The target is a bacterial dTTP/UTP pyrophosphatase: MTDPRAPLVLASASPRRLDLLAQAGIRPDDVRPADIDESPQKDETPRALAHRLALEKAQAVHRSGEYTLAGDTVVALGRRMLPKAASRDEVRACLELISGRAHQVLSGIAVIAPDGRESVRVVTSRVVFKRLTPPEIERYATAGDGVGKAGGYAIQGGAAPFVRRINGSYTAIVGLPLYEAVCMLEGLGYR

The starting design is an 89-residue minibinder: MRVEELEEWLRQLEAAGAEVKRLYEAGDREAVQEAMERMKEINNRYNDRLVQEDSISPEQKEILARIDAILDEYHAILLAVDREEYAAR

Predicted starting complex, target first:
């Protein structure tokens, strides 16, 4: 290694976050997924949860001398958090909840500098779904693409035609707010 | 958000929800959909502010639980209307 800058570690297993960083010309030197308890705390708001989990994931992975970048996505209807869907039934339930409604995507992002300085932000985006027909819900749920996704769907792919409008950050909705990621890394000295 | 604002949100949703229920029972499916759009506008206005809150008080939590119950009830009507329309095709 002849690069004199401190290495960048991505604290996420998400292929979407790696793809997004690549679009900004950023290739992490290592990927070390965080393994933390992601359960909401009592009375924790979706915004507080996204903030806390992004920071805790970065902290769990961070080693002195490295930049650590972590993200967390929370999908909410007001104060209610939609789950990271564990099954096709949960995908169906999520789609029924958000059909014909606006919901929020809260994107937590945390960067820890080599000297331990921390930066944490939450980017809020609003997504408006069309009213879904029963076959549309069943087809998407059966396909399984929403399993493992906060809110039961991925904005790229089969659910893309369901989205009428976005207000906020598209990259944040996909998985990582790139504008904020670049700003935070640069602000903490990353080149 | 202040308790007074949450109470106003609740009042607006109660009134709009009563309208949705009356129209649904009358069988006027087009009017139900229009009434549901009005509920959506009310909900969106307050939700955008709510999502910025880092914490809530027990009093706020109680009012929000009532708001959630109203929204769930009338969302179920929307899904029922959508299923009826699909089945009629």
């Amino acid at each position: 290694m002849t690069d004199p800058r401190a290495p960048l570690v991505l604290a996420s297993a998400s292929p979407r976050r790696l793809d997004l960083l690549a679009q900004a010309g950023i290739r992490p030197d290592d990927v070390r997924p965080a393994d933390i308890d992601e359960s909401p705390q009592k009375d924790e708001t979706p915004r507080a949860l996204a903030h806390r989990l992004a920071l805790e994931k970065a902290q769990a992975v961070h080693r002195s001398g490295e930049y650590t970048l972590a993200g967390d996505t929370v999908v909410a209807l007001g104060r209610r958090m939609l789950p990271k869907a564990a099954s096709r039934d949960e995908v169906r339930a999520c789609l029924e909840l958000i059909s014909g409604r606006a919901h929020q995507v809260l994107s937590g992002i945390a960067v820890i500098a080599p000297d331990g300085r921390e930066s944490v932000r939450v980017v809020t985006s609003r997504v408006v779904f069309k009213r879904l027909t029963p076959p549309e819900i069943e087809r998407y749920a059966t396909a399984g693409d929403g399993v493992g996704k906060a809110g039961g769907y991925a904005i790229q792919g089969g659910a893309a035609p369901f989205v009428r409008r976005i207000n906020g950050s598209y990259t944040a909705i996909v998985g990582l707010p790139l504008y904020e990621a670049v700003c935070m890394l640069e602000g903490l000295g990353y080149r | 958000m202040r308790v007074e604002e949450l109470e106003e949100w609740l009042r607006q949703l109660e009134a709009a929800g009563a309208e949705v229920k009356r129209l649904y029972e009358a069988g006027d499916r087009e009017a139900v959909q229009e009434a549901m759009e009005r509920m959506k506008e009310i909900n969106n206005r307050y939700n955008d502010r709510l999502v910025q809150e880092d914490s809530i008080s027990p009093e706020q939590k109680e009012i929000l639980a009532r708001i959630d119950a109203i929204l769930d009830e009338y969302h179920a009507i929307l899904l029922a209307v959508d299923r009826e329309e699909y089945a009629a095709r």

The site spans several target loops, along with neighbouring strands and helices. It is rich in arginines, including Arg47, Arg79, Arg80, Arg101, Arg126 and Arg131, and also holds the acidic Asp43 and Glu96. The binder meets it with helices 2 and 3 and the loop between them. Every structure and outcome described here is computed, and none comes from a measurement. Each variant is built on and compared with the working design, the best so far, which is initially the starting sequence.

The first substitution is Y86F, near the end of binder helix 3, where Tyr86 rests against the target's Pro134 and Pro135. Predicted affinity is about the same. Phe86 keeps the contact with Pro135, while both it and binder Arg83 lose Pro134. The tyrosine hydroxyl seems to contribute little, and the working design is unchanged.

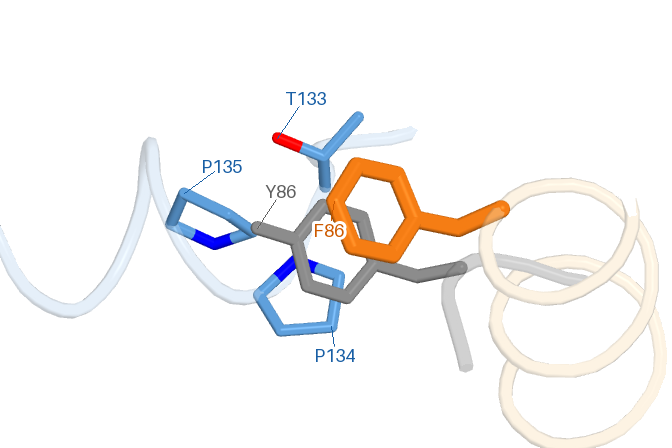
Y86F is shown with the old side chain in gray, the new one in orange, and target residues Thr133, Pro134 and Pro135 in blue. Each close-up shows one of several predicted models, with close polar atoms joined by dashes; the text follows the consensus of the predictions, so the two can differ.

K40E reverses a charge on binder helix 2, where Lys40 lies close to the target's positively charged Arg164. Predicted affinity is far higher, and this variant becomes the working design. Glu40 lies against target Arg101. Elsewhere, binder Asp48 gains a hydrogen bond to target Gln104, and binder Arg83 loses its contact with target Pro134. The likely reason for the gain is electrostatic: a side chain repelled by the nearby arginines gives way to one they attract.

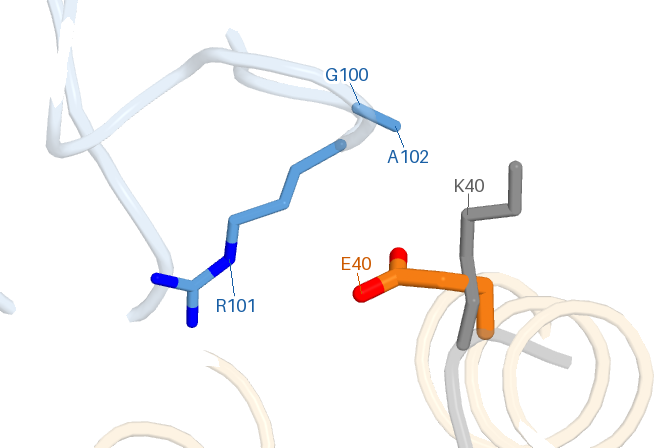
K40E is shown beside target residues Gly100, Arg101 and Ala102.

I56F/Y86W enlarges two binder residues. Ile56, in the loop, only grazes the target's Asp43, Thr45 and Arg79, while Tyr86 sits on the target's proline pair. The variant comes out ahead in the prediction, and both substitutions are carried forward. Phe56 settles against Thr45 and Arg79, and Trp86 covers the same prolines. Binder Gln52 gains a hydrogen bond to target Thr124, while Asp48 loses its bond to Gln104. The phenyl ring may fill space that isoleucine leaves open, but this variant cannot separate the two substitutions.

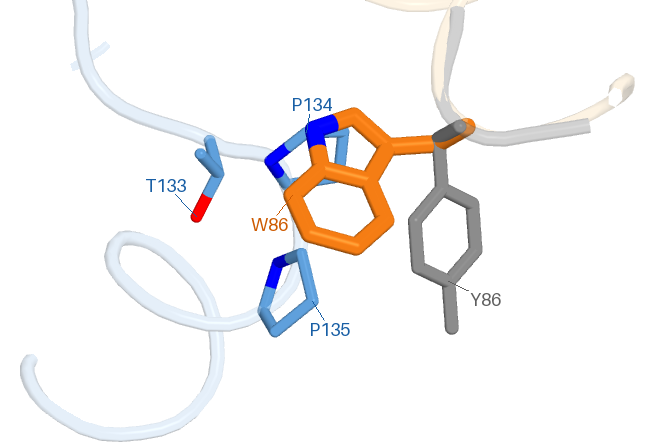
Y86W is shown with target residues Thr133, Pro134 and Pro135.

Q52K/L64W alters both interface helices. Binder Gln52 hydrogen-bonds to the target's Arg47 and Thr124, and binder Leu64 leans on target Arg79. Predicted affinity decreases sharply, so neither substitution is kept. Lys52 makes only a glancing contact with Arg47, whereas Trp64 still meets Arg79. A glutamine amide can both donate and accept hydrogen bonds, but lysine's amine only donates, and it brings positive charge toward an arginine. That is a plausible cause, although the bulk of tryptophan could also contribute.

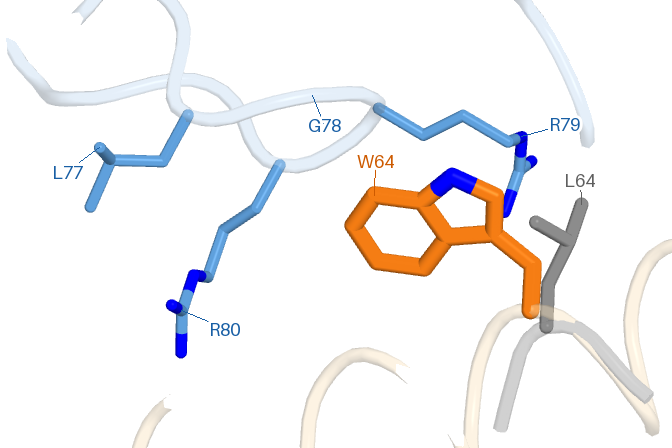
L64W is shown next to target residues Leu77, Gly78, Arg79 and Arg80.

L50R replaces a leucine on binder helix 2 that nestles against the target's Gly78 and Arg79. This variant is expected to be a much weaker binder, and Leu50 stays. The prediction yields no reliable placement on the target, so no new contacts can be described. Presumably a long, positive side chain is a poor substitute for a compact nonpolar one so close to Arg79.

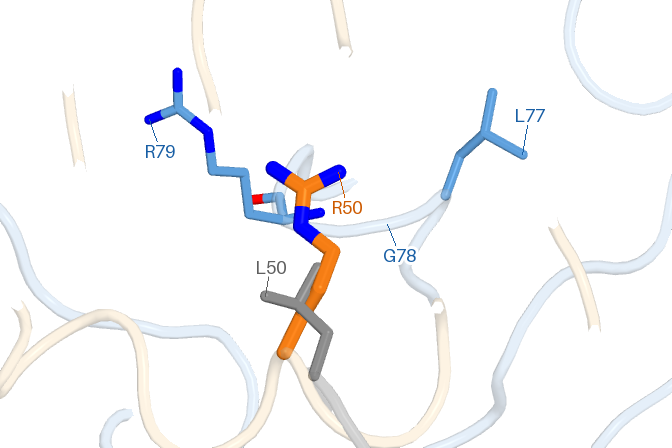
L50R is overlaid on the working design's pose, with target residues Leu77, Gly78 and Arg79.

L79E/E85D changes two lightly engaged residues on binder helix 3: Leu79 brushes target Glu96, and Glu85 just reaches target Arg131. The variant scores below the working design and is set aside. Glu79 remains at the fringe of Glu96, and Asp85 has no lasting target contact. The binder's Glu40 and His75 also lose their packing against target Arg101 and Leu97, respectively. Placing an acid near Glu96 may be unfavorable, as may shortening the acid near Arg131.

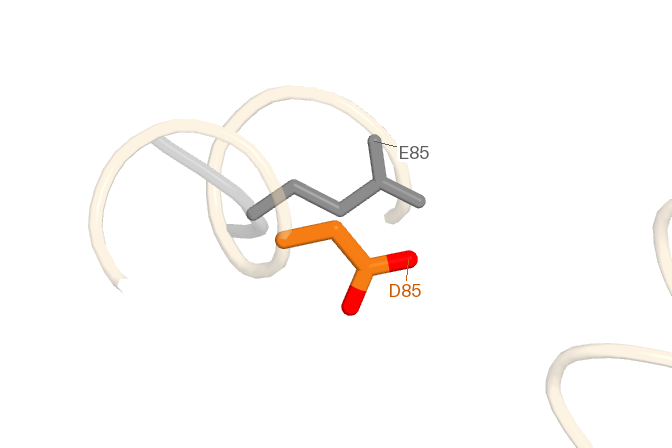
E85D is shown with the old binder overlaid on the new pose and no target residue near enough to draw.

D48E/K61D involves two salt-bridged positions. Binder Asp48 pairs with target Arg126, while binder Lys61 lies along target Asp43 and pairs with it. The variant comes out behind in the prediction and is dropped. Glu48 preserves the bridge to Arg126. Asp61 finds a new partner in target Arg79, but it also sits close to the negative Asp43. That repulsion is the more obvious suspect, though an effect of the longer acid at position 48 cannot be excluded.

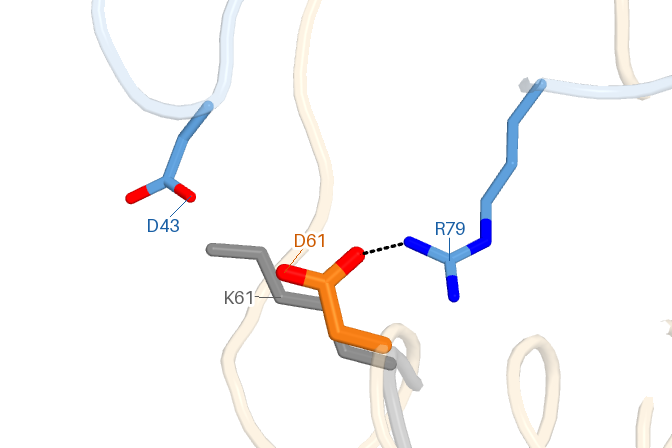
K61D is shown with target residues Asp43 and Arg79.

W86A removes the binder's large indole ring from the target's Pro134 and Pro135. Predicted affinity hardly changes, and the working design keeps Trp86. Ala86 makes only slight contact with Pro134, so covering the prolines appears to be worth little. This also suggests that Phe56 accounts for the gain from I56F/Y86W.

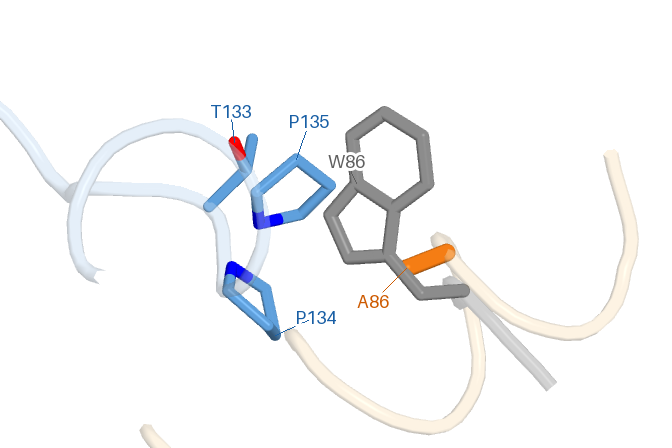
W86A is shown beside target residues Thr133, Pro134 and Pro135.

Q52W/L64Y puts aromatic rings in place of binder Gln52, the hydrogen-bond partner of target Arg47 and Thr124, and binder Leu64, which touches target Arg79. Predicted affinity is far lower, and the working design stands. The binder shifts on the target, leaving Trp52 skimming Thr124 and Tyr64 skimming Arg126. New contacts form, including a salt bridge from binder Glu40 to target Arg131, but the bridge from binder Asp48 to Arg126 is lost. The original pose probably cannot accommodate one or both rings. Since positions 52 and 64 again change together, their separate roles are unresolved.

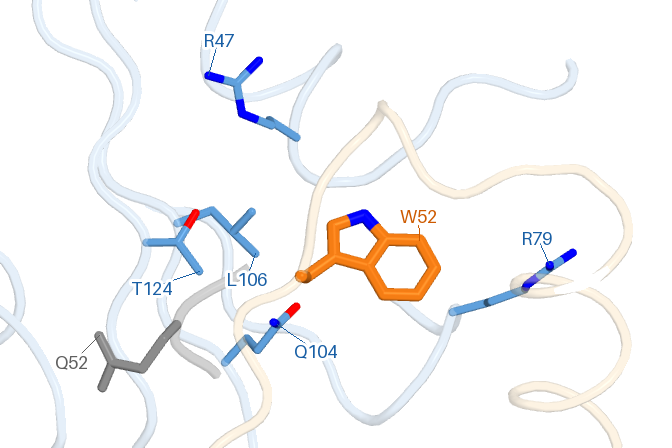
Q52W is shown with the old binder overlaid on the new pose, among target residues Arg47, Arg79, Gln104, Leu106 and Thr124.

E40F/W86Y exchanges binder Glu40, which lies against target Arg101, and binder Trp86, which covers the prolines. The variant is expected to be a weaker binder and is not kept. Phe40 contacts the target's Gly100 and Arg101, and Tyr86 touches Pro135. Given the tolerance seen at position 86, the likelier cause is the loss of negative charge at position 40, for which added packing apparently does not compensate.

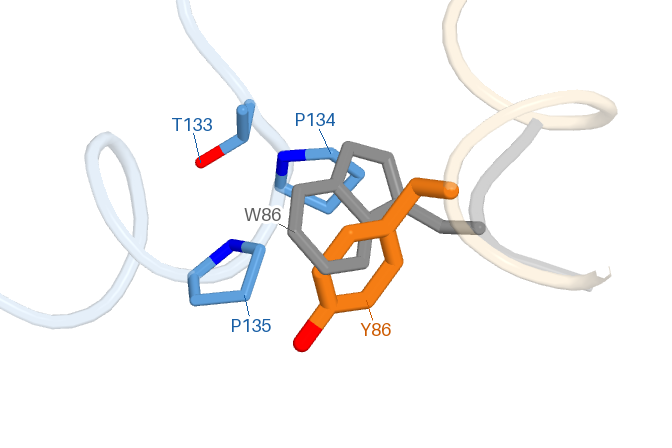
W86Y is shown next to target residues Thr133, Pro134 and Pro135.

K61H replaces the binder lysine that forms a salt bridge with target Asp43. It scores about level with the working design, which retains Lys61. His61 only lightly touches target Asp43 and Arg79, while binder Asp68 gains a salt bridge to target Arg80. Either the lysine's bridge matters little or gains elsewhere offset it. Both readings fit the idea that a mostly neutral side chain is acceptable here, while an acid may not be.

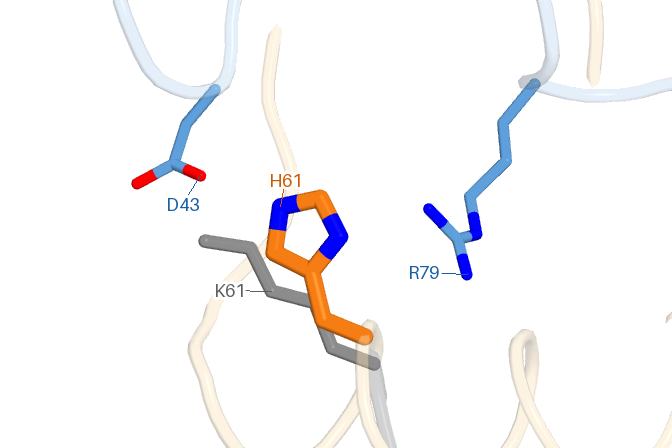
K61H is shown beside target residues Asp43 and Arg79.

W86D puts a small acid where binder Trp86 meets the target's Pro134 and Pro135. Predicted affinity is essentially unchanged, and Trp86 remains. Asp86 still rests on both prolines. With aromatic, small and acidic residues all faring alike, this position seems to have little influence.

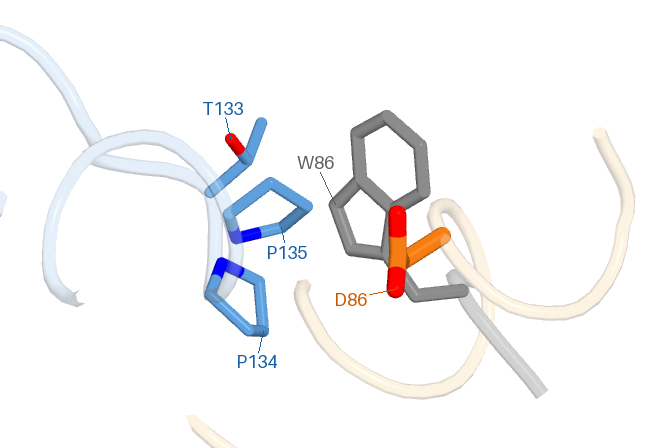
W86D is shown with target residues Thr133, Pro134 and Pro135.

L78R adds a positive charge to binder helix 3, where Leu78 lies against target Arg131. Predicted affinity increases, and the substitution joins the working design. Arg78 hydrogen-bonds to the backbone of target Ser99 and lies alongside target Arg101 despite their like charges. Other contacts rearrange: the binder's Asn47, Asp68 and Leu79 gain packing, while its Gln52 and His75 lose hydrogen bonds to target Thr124 and Glu96, respectively. Arginine's flat guanidinium group can rest against another arginine, and here the backbone bond and packing probably outweigh the repulsion.

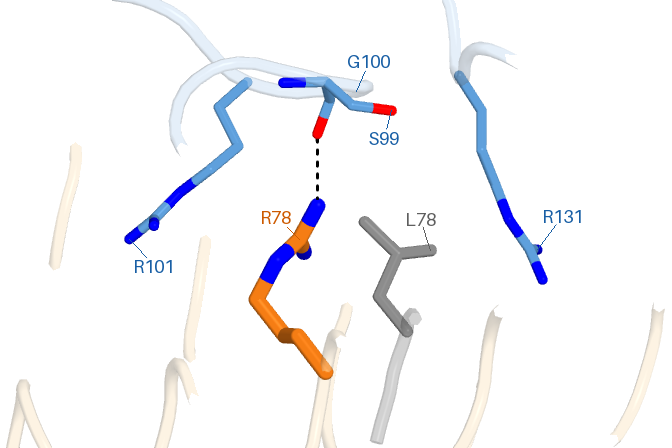
L78R is shown among target residues Ser99, Gly100, Arg101 and Arg131.

A65D introduces an acid on binder helix 3, where Ala65 has no consistent contact with the target. The variant comes out roughly even in the prediction, so Ala65 stays. Asp65 does form a salt bridge with target Arg79. It may add little because binder Asp68 already pairs with that arginine, or because both charges must shed water to meet.

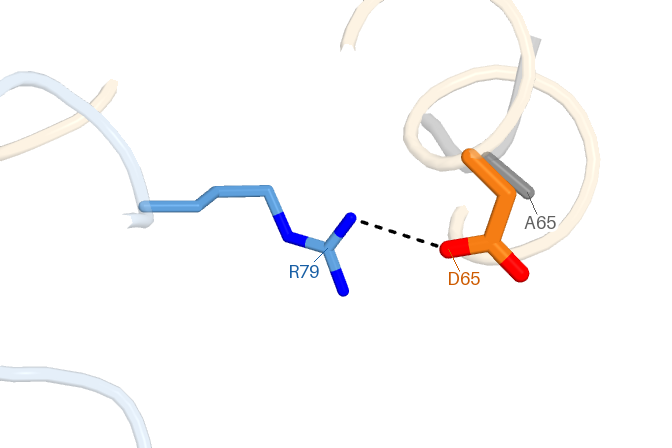
A65D is shown with target residue Arg79.

F56D places an acid in the binder's loop, where Phe56 now rests on target Thr45. Predicted affinity is lower, and Phe56 is retained. Asp56 forms a salt bridge with target Arg79, but binder Asp68 loses its own bridge to that residue. The packing against Thr45 disappears, as does the backbone hydrogen bond between binder Glu53 and Thr45. The variant seems merely to swap partners for Arg79 while loosening the loop's hold on Thr45.

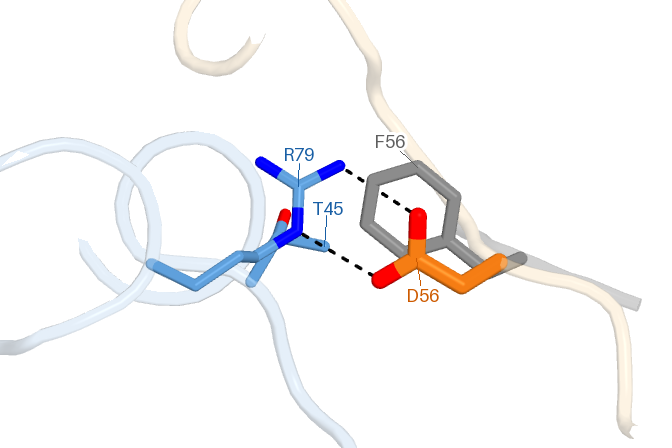
F56D is shown beside target residues Thr45 and Arg79.

The best design overall carries K40E/I56F/L78R/Y86W, with a confidently modelled interface and a predicted affinity far higher than the starting design's: MRVEELEEWLRQLEAAGAEVKRLYEAGDREAVQEAMERMEEINNRYNDRLVQEDSFSPEQKEILARIDAILDEYHAIRLAVDREEWAAR

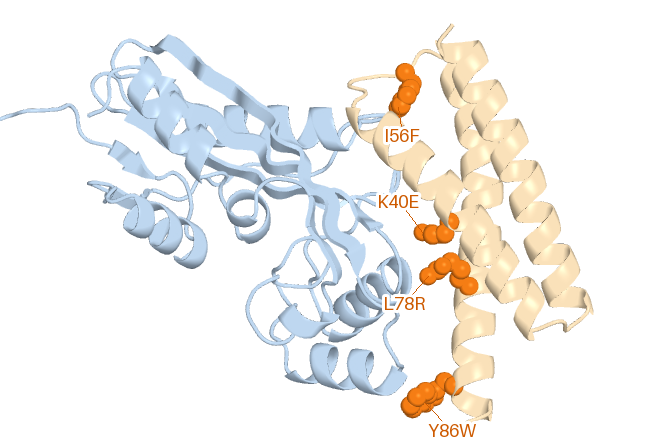
The whole final complex is shown with the target in pale blue, the binder in pale orange, and side chains that differ from the start as orange spheres.

The predictions favor a binder that meets this arginine-rich surface with well-placed acids and close nonpolar packing. The clearest preference is for glutamate at binder position 40, which forms a salt bridge with target Arg101 in the final model. They also favor leucine at 50 against target Gly78 and Arg79, phenylalanine at 56 against target Thr45, and arginine at 78 reaching the backbone of target Ser99. Binder Gln52 and Leu64 are best kept, though the evidence covers them only as a pair. Around these, the modelled interface pairs binder Asp48, Asp54, Asp68, Asp72 and Asp82 with target Arg126, Arg47, Arg79, Arg80 and Arg131, respectively. Binder position 86 tolerates very different side chains, and position 61 accepts lysine or histidine.

On the binder, the predictions disfavor lysine at 40, arginine at 50 and aspartate at 56. Paired substitutions also caution against lysine or tryptophan at 52 combined with a large ring at 64, and against acids facing the target's Asp43 or Glu96. Additional acids directed at target Arg79 bring no predicted gain, so each charge has to suit its immediate neighbours as well as the site as a whole.